# Shaping a nanobody against a GyrI-like domain

The target is a GyrI-like small molecule binding domain-containing protein from an Actinomycetota bacterium: MVIPAGNYLEVTHEGPISNLAPSYGEAYGVVFPQSGADLRGGPHLELYDAMLNPNADDYKMGILIPVK

The starting binder is a 125-residue nanobody: QVQLVESGGGSVQAGGSLRLSCAASGTVDLGHGAGWFRQAPGKEREGVAALSASRGIKYYADSVKGRFTVSLDNAKNTVYLQMNSLKPEDTALYYCAASDDFTPLYKDPDGVKYWGQGTQVTVSA

Predicted complex (target, then binder):
Amino acid sequence: MVIPAGNYLEVTHEGPISNLAPSYGEAYGVVFPQSGADLRGGPHLELYDAMLNPNADDYKMGILIPVK
Amino acid sequence: QVQLVESGGGSVQAGGSLRLSCAASGTVDLGHGAGWFRQAPGKEREGVAALSASRGIKYYADSVKGRFTVSLDNAKNTVYLQMNSLKPEDTALYYCAASDDFTPLYKDPDGVKYWGQGTQVTVSA
Repeated sequence: MVIPAGNYLEVTHEGPISNLAPSYGEAYGVVFPQSGADLRGGPHLELYDAMLNPNADDYKMGILIPVK
Repeated sequence: QVQLVESGGGSVQAGGSLRLSCAASGTVDLGHGAGWFRQAPGKEREGVAALSASRGIKYYADSVKGRFTVSLDNAKNTVYLQMNSLKPEDTALYYCAASDDFTPLYKDPDGVKYWGQGTQVTVSA
């Protein structure tokens, strides 16, 4: 699995994809500001496994915030 | 030859939702890179959201992260854009795009292999 080069703050989303909006609120509204990191230019990414069921209660994916 | 066909555009009030669909003809492989660009009047075409199922990665523009979701249905050979919490600044002509690699879909539109014809999304206050 290959992602564009650079530093990222990874915040894990756990649960069905329908709960993704609250996870973004947590990632960008709480975790990132508390980390003390600065945003880097570049792509805002998600890491996911296309073989997993995104509606499952045990689904996991990564929210990647590009940081300096 | 039309190889990507968009649908689902329309008019909606701010705060509303729309789902765009892009069906690919049988020889187009969406698994390596598929996504969406948009172009508002007087602006350059910009990447909105893209995925590579083969790489396990999705991209979102800063302005749409947390609001838009790109997804791929392999069985229907179709890529989708679910647009939630729409704002007037999301008003644009939305284009489906497919490529042999992920990078053109967020960084270099000249490397995009297939383009759709575009579907209009209009968000009123």

The site centres on the target's strand from His44 to Tyr48, bordered by loop residues such as Val2, Ile3, Pro4 and Pro43 and by the helical Tyr28. The nanobody's CDR2 loop and adjoining framework run alongside this strand, with backbone hydrogen bonds from binder Gly56, Lys58 and Tyr60 to target Tyr48, Glu46 and His44, respectively. CDR3 reaches the two prolines.

Every structure and binding verdict here comes from computation, not experiment. Numbering is sequential along each chain, with no antibody scheme applied. Each mutant is made from, and compared with, the incumbent: the best design so far.

## 1. What do A53T and G56S do?

In the binder's CDR2, Ala53 grazes target Tyr48 and Ala50, while Gly56 makes its backbone hydrogen bond to Tyr48. Both gain small hydroxyl-bearing side chains.

Prediction: The mutant is expected to be a weaker binder. It has no reliable pose to inspect. Either larger residue might crowd the end of the strand pairing.

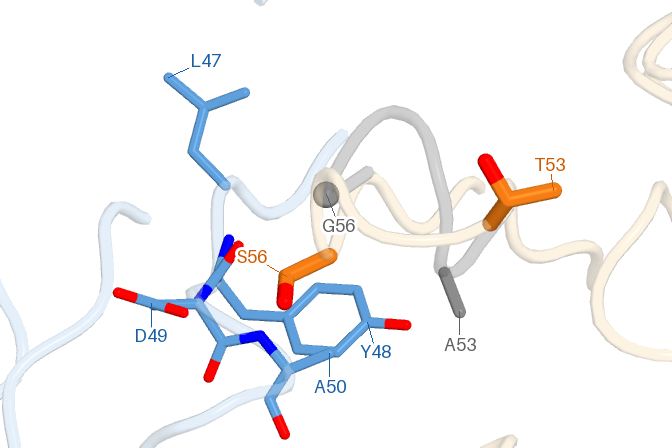
G56S and A53T on the earlier design's pose near target Tyr48 and Ala50, with old side chains gray, new ones orange and target residues blue. Here and below, any dashes link polar atoms that lie close in one sampled model; the discussion ignores those that don't recur across predictions.

## 2. How do G56L and I57V fare together?

Leucine adds bulk at binder Gly56, which bonds to target Tyr48. Valine shortens binder Ile57, which rests against target Ile3, Leu45 and Leu47.

Prediction: The modelled interface deteriorates. The nanobody cannot be placed with confidence, and the two effects cannot be separated, though both mutants so far have given up Gly56.

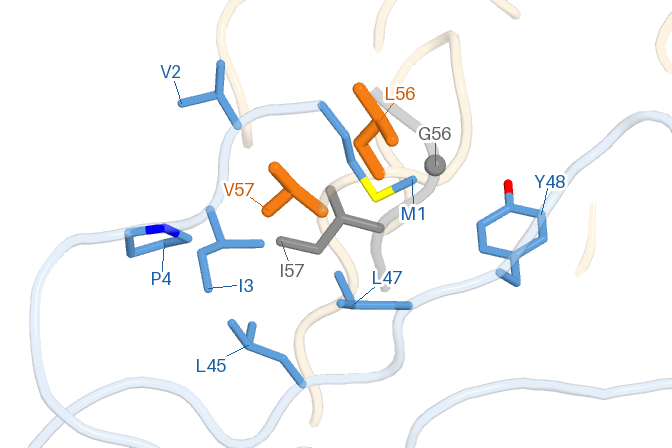
G56L and I57V on the earlier design's pose, with target Ile3, Leu45, Leu47 and Tyr48.

## 3. What happens with I57F?

Binder Ile57 meets the greasy patch of target Ile3, Leu45 and Leu47. Phenylalanine keeps the hydrophobicity but swaps a branched chain for a flat ring.

Prediction: Expect a weaker binder. No trustworthy pose emerges. A ring may need more room than exists between the paired backbones and that patch.

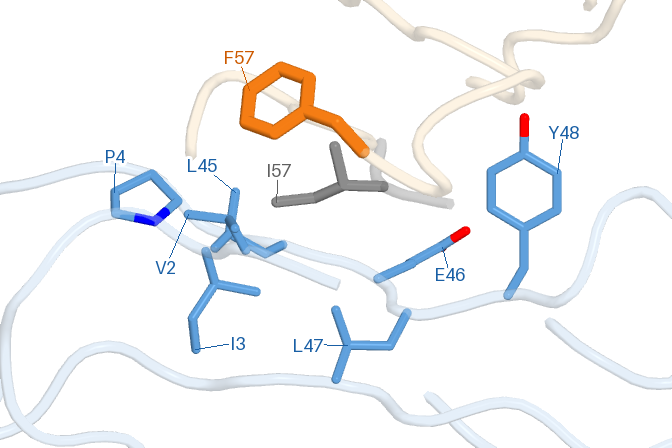
I57F on the earlier design's pose, beside target Ile3, Leu45 and Leu47.

## 4. What about I57S?

Here binder Ile57 becomes a small, polar serine, facing the same target Ile3, Leu45 and Leu47.

Prediction: This mutant, too, is expected to be a weaker binder. Its placement is uncertain. Serine probably offers too little nonpolar surface, and burying its hydroxyl without a partner would be costly.

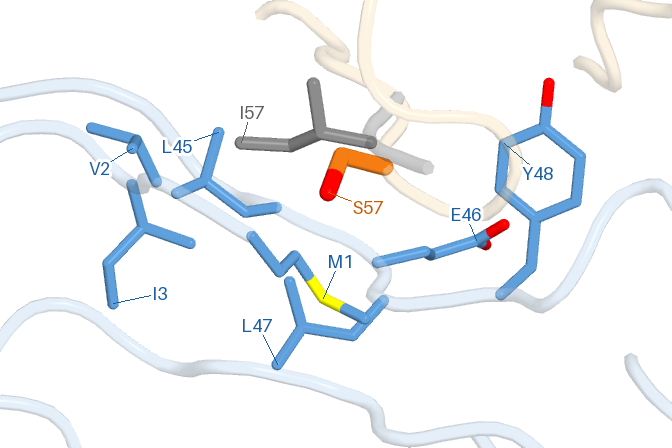
I57S on the earlier design's pose, near target Ile3, Leu45 and Leu47.

## 5. How does I57W compare?

Tryptophan, the largest side chain, replaces binder Ile57 against the target's isoleucine and leucines.

Prediction: The modelled interface deteriorates, with no dependable pose. Together with phenylalanine and serine, this suggests that position 57 needs both a nonpolar surface and a compact shape.

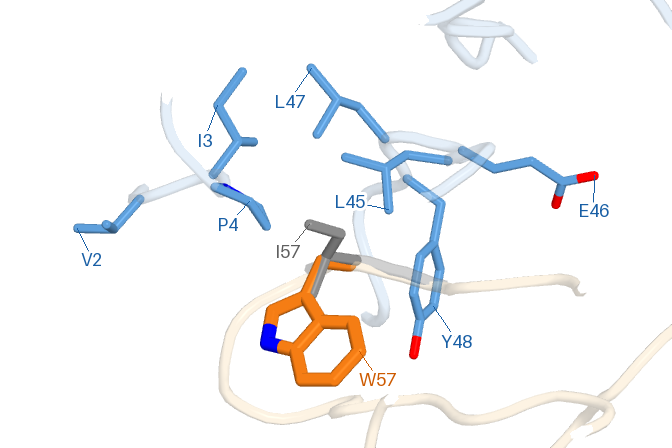
I57W on the earlier design's pose, next to target Ile3, Leu45 and Leu47.

## 6. What does G56N do alone?

Binder Gly56 holds target Tyr48 through its backbone. Asparagine adds a polar side chain and, among the other amino acids, best tolerates glycine's unusual backbone angles.

Prediction: The mutant is expected to be a weaker binder, and its docking is unresolved. This time position 56 is isolated. Glycine's flexibility or lack of bulk probably lets CDR2 turn onto the strand.

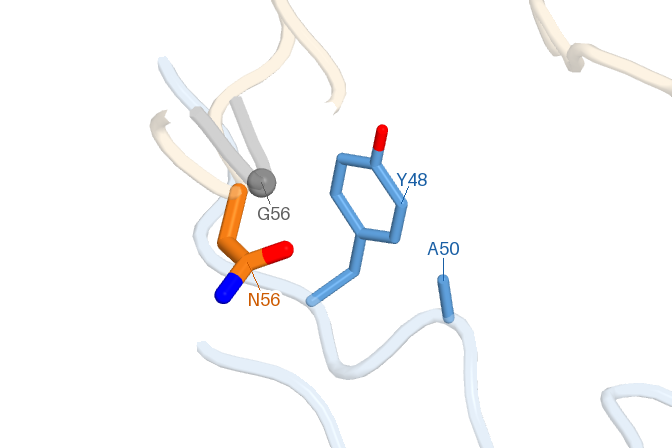
G56N with target Tyr48 and Ala50.

## 7. What comes of A53V and K58W?

Binder Ala53, in slight contact with target Tyr48 and Ala50, grows to valine. Tryptophan replaces binder Lys58, which bonds to the backbone of target Glu46 and lies against Glu46 and Tyr48.

Prediction: The modelled interface deteriorates. No convincing pose remains. Losing a positive charge beside Glu46 is one plausible cause, and crowding at position 53 is another.

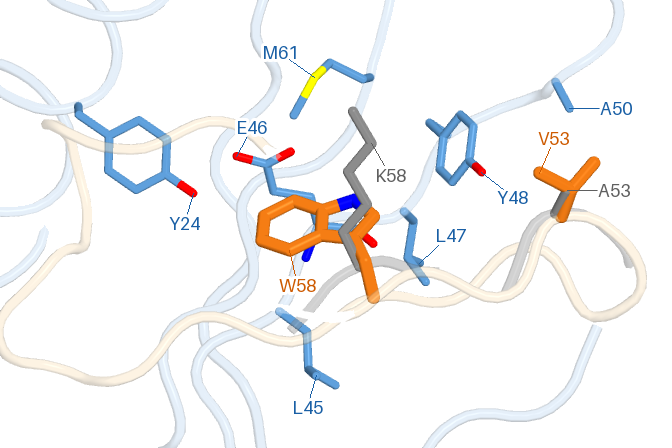
K58W and A53V on the earlier design's pose, with target Glu46, Tyr48 and Ala50.

## 8. How do R55E, K58R and F102W combine?

Binder Arg55, which only brushes target Met1 and Val2, reverses its charge. Binder Lys58 stays positive beside target Glu46 and Tyr48. In CDR3, Phe102 has no consistent target contact and gains a larger ring system.

Prediction: The mutant is expected to be a stronger binder and becomes the incumbent. Arg58 keeps lysine's contacts and adds a salt bridge to Glu46, a pairing that suits its broad guanidinium group. Trp102 reaches target Pro4, binder Tyr59 picks up target Leu45, and Glu55 remains peripheral. The new contacts may all help, but no single substitution can take the credit.

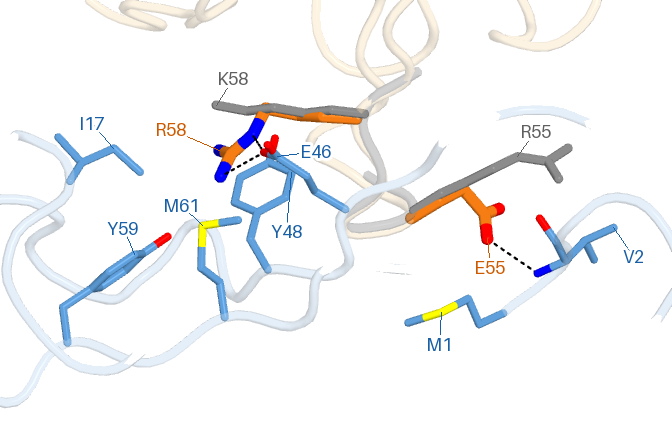
K58R and R55E, with target Met1, Val2, Glu46 and Tyr48.

## 9. What follows from A53I and I57Y?

Binder Ala53 still skims target Tyr48 and Ala50, while binder Ile57 now rests on target Met1 and Ile3. Both get bigger.

Prediction: The modelled interface deteriorates sharply, leaving no credible pose. The result fits the earlier trouble with rings at 57, although isoleucine at 53 may contribute.

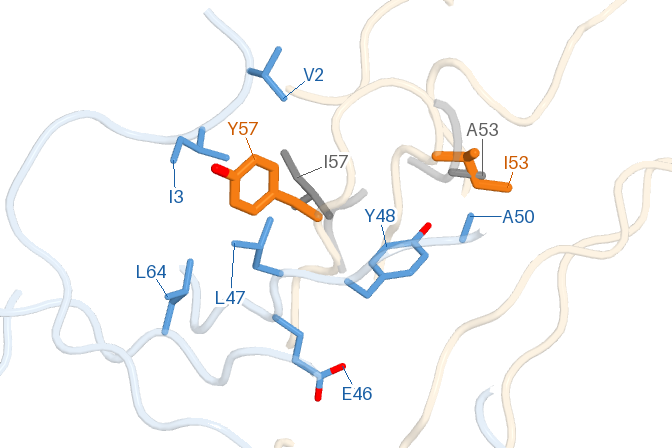
I57Y and A53I, near target Ile3, Leu47, Tyr48 and Ala50.

## 10. What is the effect of E55G and R58K?

Binder Glu55, at the fringe of target Met1 and Val2, loses its side chain. Binder Arg58, salt-bridged to target Glu46 and lying against Tyr48, returns to lysine.

Prediction: A much weaker binder is expected. The pose becomes unreliable even with Trp102 retained. Lysine may hold Glu46 less well, or glycine at 55 may loosen the loop.

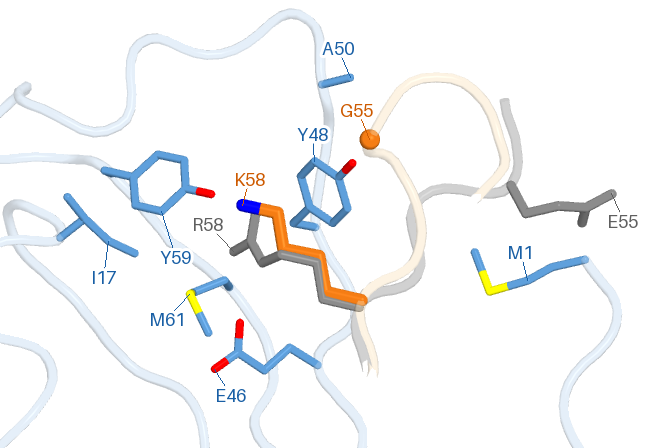
R58K and E55G on the earlier design's pose, with target Met1, Glu46 and Tyr48.

## 11. Where do S52N, R58W and Y59N lead?

All three are in the binder's CDR2. Ser52 lightly contacts target Tyr48, Arg58 pairs with target Glu46, and Tyr59 covers target Pro43 and Leu45.

Prediction: The modelled interface deteriorates badly, and the nanobody has no well-defined position. Tryptophan cannot make the salt bridge, and asparagine at 59 offers little hydrophobic cover. Either loss could matter, as could the change at 52.

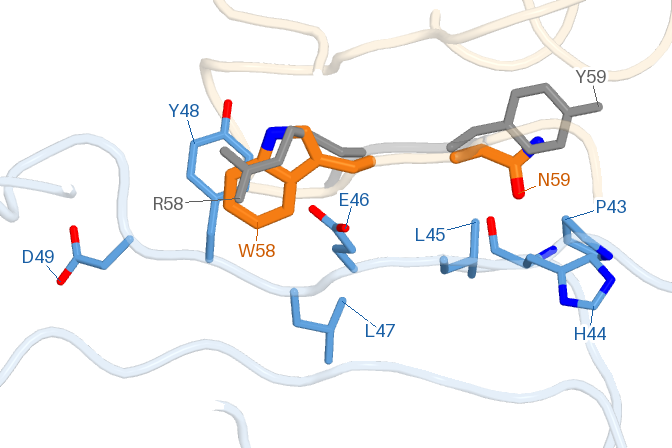
R58W and Y59N on the earlier design's pose, along target Pro43 to Asp49.

## 12. How do G56D and Y59F perform?

Binder Gly56, bonded to target Tyr48, gains an acidic side chain. Binder Tyr59, against target Pro43 and Leu45, keeps its ring but loses its hydroxyl.

Prediction: This is expected to be a far weaker binder. No firm pose is found. Given the asparagine result, position 56 is the natural suspect, though the missing hydroxyl is not cleared.

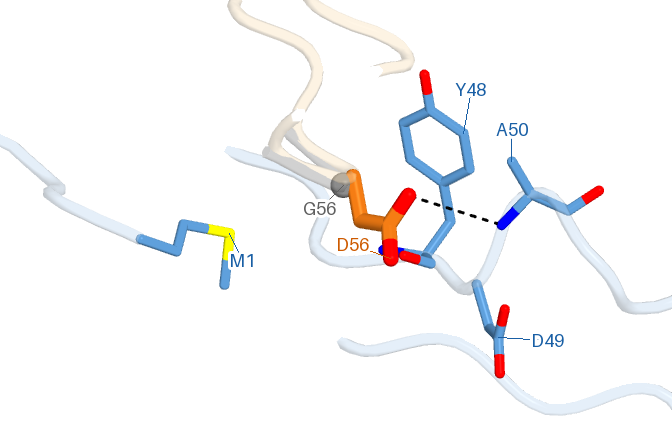
G56D beside target Tyr48, Asp49 and Ala50.

## 13. What changes with I57V and Y106F?

Binder Ile57, touching target Met1 and Ile3, loses a carbon. In CDR3, Tyr106 lies against target Pro4 and Pro43 and loses its hydroxyl.

Prediction: The modelled interface improves greatly, making this the new incumbent. Val57 rests on target Leu47, and Phe106 keeps Pro43. Binder Glu55 and Trp102 now press against target Val2, and binder Tyr59 hydrogen-bonds to Val2's backbone.

A smaller hydrophobe at 57 may let the target's N-terminal stretch settle closer, while phenylalanine suits proline's nonpolar ring. Neither substitution is isolated. Valine also appeared in mutant 2, where G56L may have masked any benefit.

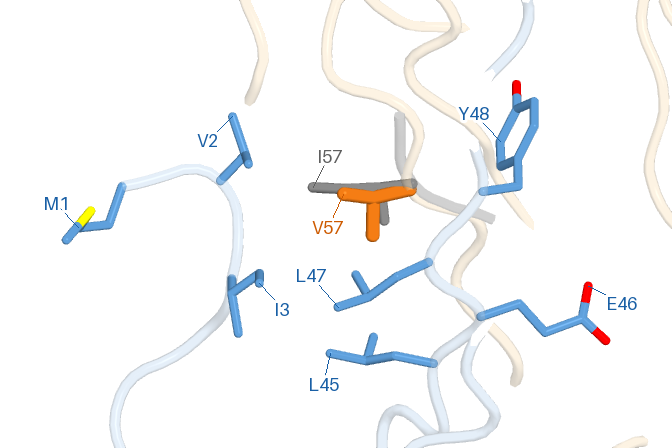
I57V among target Met1, Val2, Ile3, Leu45 and Leu47.

## 14. What do E55G, R58K and F106Y do here?

Binder Glu55 now leans on target Val2, Arg58 bridges to target Glu46 beside Tyr48, and Phe106 covers target Pro43. The substitutions at 55 and 58 repeat those of mutant 10, and the third restores a hydroxyl.

Prediction: The mutant is expected to be a much weaker binder, with no secure pose. E55G and R58K have now accompanied large losses twice, so this result says little about position 106 itself.

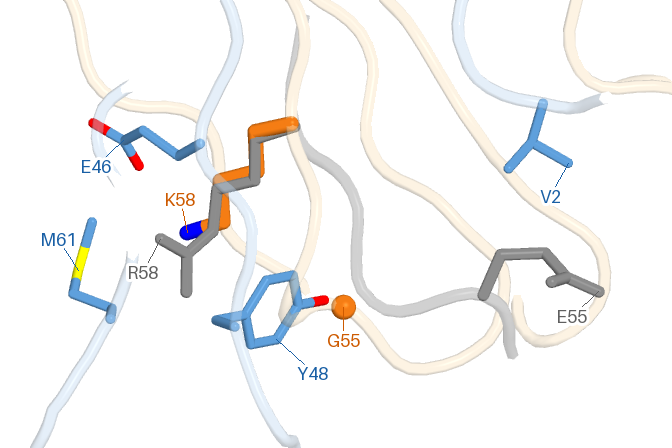
R58K and E55G on the earlier design's pose, with target Val2, Glu46 and Tyr48.

## 15. What does W102Y do?

Binder Trp102 spreads across target Met1, Val2 and Pro4. Tyrosine is a smaller aromatic with a polar tip.

Prediction: The modelled interface improves, and the mutant takes over as incumbent. Tyr102 rests on Val2 alone. The substitution is isolated, but a narrower footprint does not explain the gain. Perhaps the smaller ring fits more easily beside the target's N-terminus.

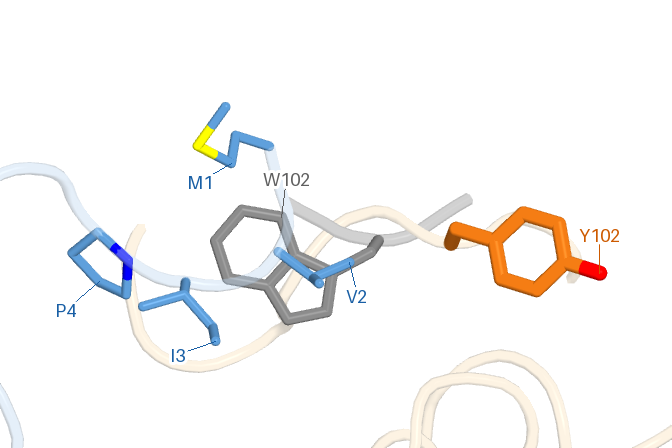
W102Y with target Met1, Val2, Ile3 and Pro4.

## 16. What results from L51K, G56K and Y59L?

Lysines replace binder Leu51, which grazes target Tyr48, and Gly56, which bonds to its backbone. Leucine replaces binder Tyr59, which hydrogen-bonds to target Val2 and nestles against Val2, Pro43 and Leu45.

Prediction: The modelled interface deteriorates severely. No pose can be trusted. Leucine cannot supply tyrosine's hydroxyl, the glycine is gone, and the loop carries extra charge, so several causes are plausible.

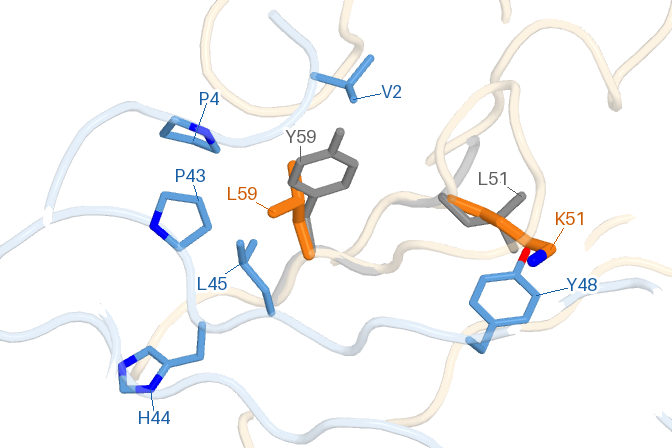
Y59L and L51K on the earlier design's pose, near target Val2, Pro43, Leu45 and Tyr48.

## 17. How do L51I and F106V play out?

Binder Leu51, just within reach of target Tyr48, becomes its isomer isoleucine. Binder Phe106, against target Pro43, shrinks to valine.

Prediction: The mutant is expected to be a far weaker binder. Yet Ile51 makes fuller contact with Tyr48 and Val106 still meets Pro43, so the contacts alone do not account for the loss. Valine may cover proline less well than a ring does, or branching at 51 may strain CDR2.

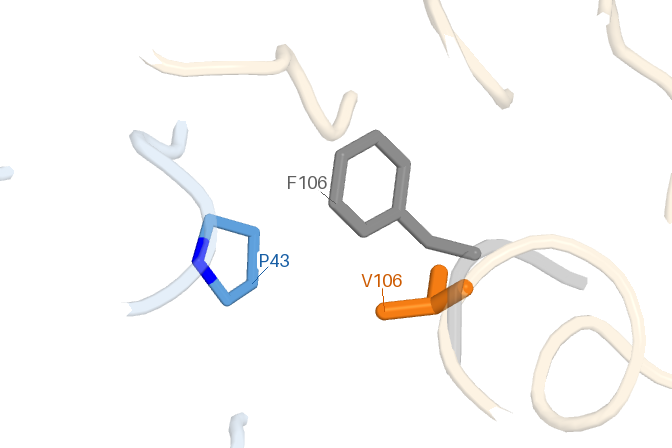
F106V with target Pro43.

## The resulting design

Mutant 15 is the best overall, with a confidently modelled interface and an expectation of far stronger binding than the start. It carries R55E, I57V, K58R, F102Y and Y106F.

Final sequence: QVQLVESGGGSVQAGGSLRLSCAASGTVDLGHGAGWFRQAPGKEREGVAALSASEGVRYYADSVKGRFTVSLDNAKNTVYLQMNSLKPEDTALYYCAASDDYTPLFKDPDGVKYWGQGTQVTVSA

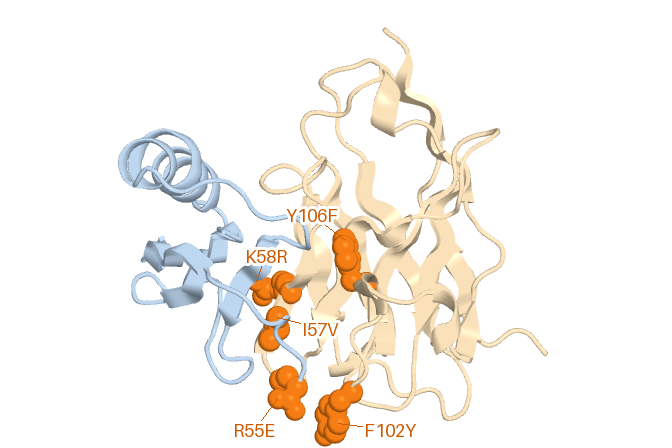
The whole final complex, with the target pale blue, the binder pale orange and side chains that differ from the start as orange spheres.

## What this target wants from a binder

The predictions favor a backbone paired with the target's strand, linking binder positions 56, 58 and 60 to target Tyr48, Glu46 and His44. Binder Asp62 also hydrogen-bonds to His44, and Lys65 rests on target Tyr28 and His44, though neither was varied.

Along CDR2, they favor glycine at 56, a compact branched hydrophobe such as valine at 57 against target Leu47, and arginine at 58 for Glu46. Tyrosine at 59 supplies both a ring for target Pro43 and Leu45 and a hydrogen bond to Val2. Binder Glu55 and Tyr102 flank that valine, and Phe106 covers Pro43. Of the retained substitutions, only tyrosine at 102 was tested alone, against tryptophan.

The predictions argue against a side chain at 56, an aromatic or serine at 57, and E55G combined with R58K. Enlarging Ala53, putting tryptophan at 58, replacing Tyr59 and shrinking Phe106 also look unpromising, although each was only seen alongside other changes.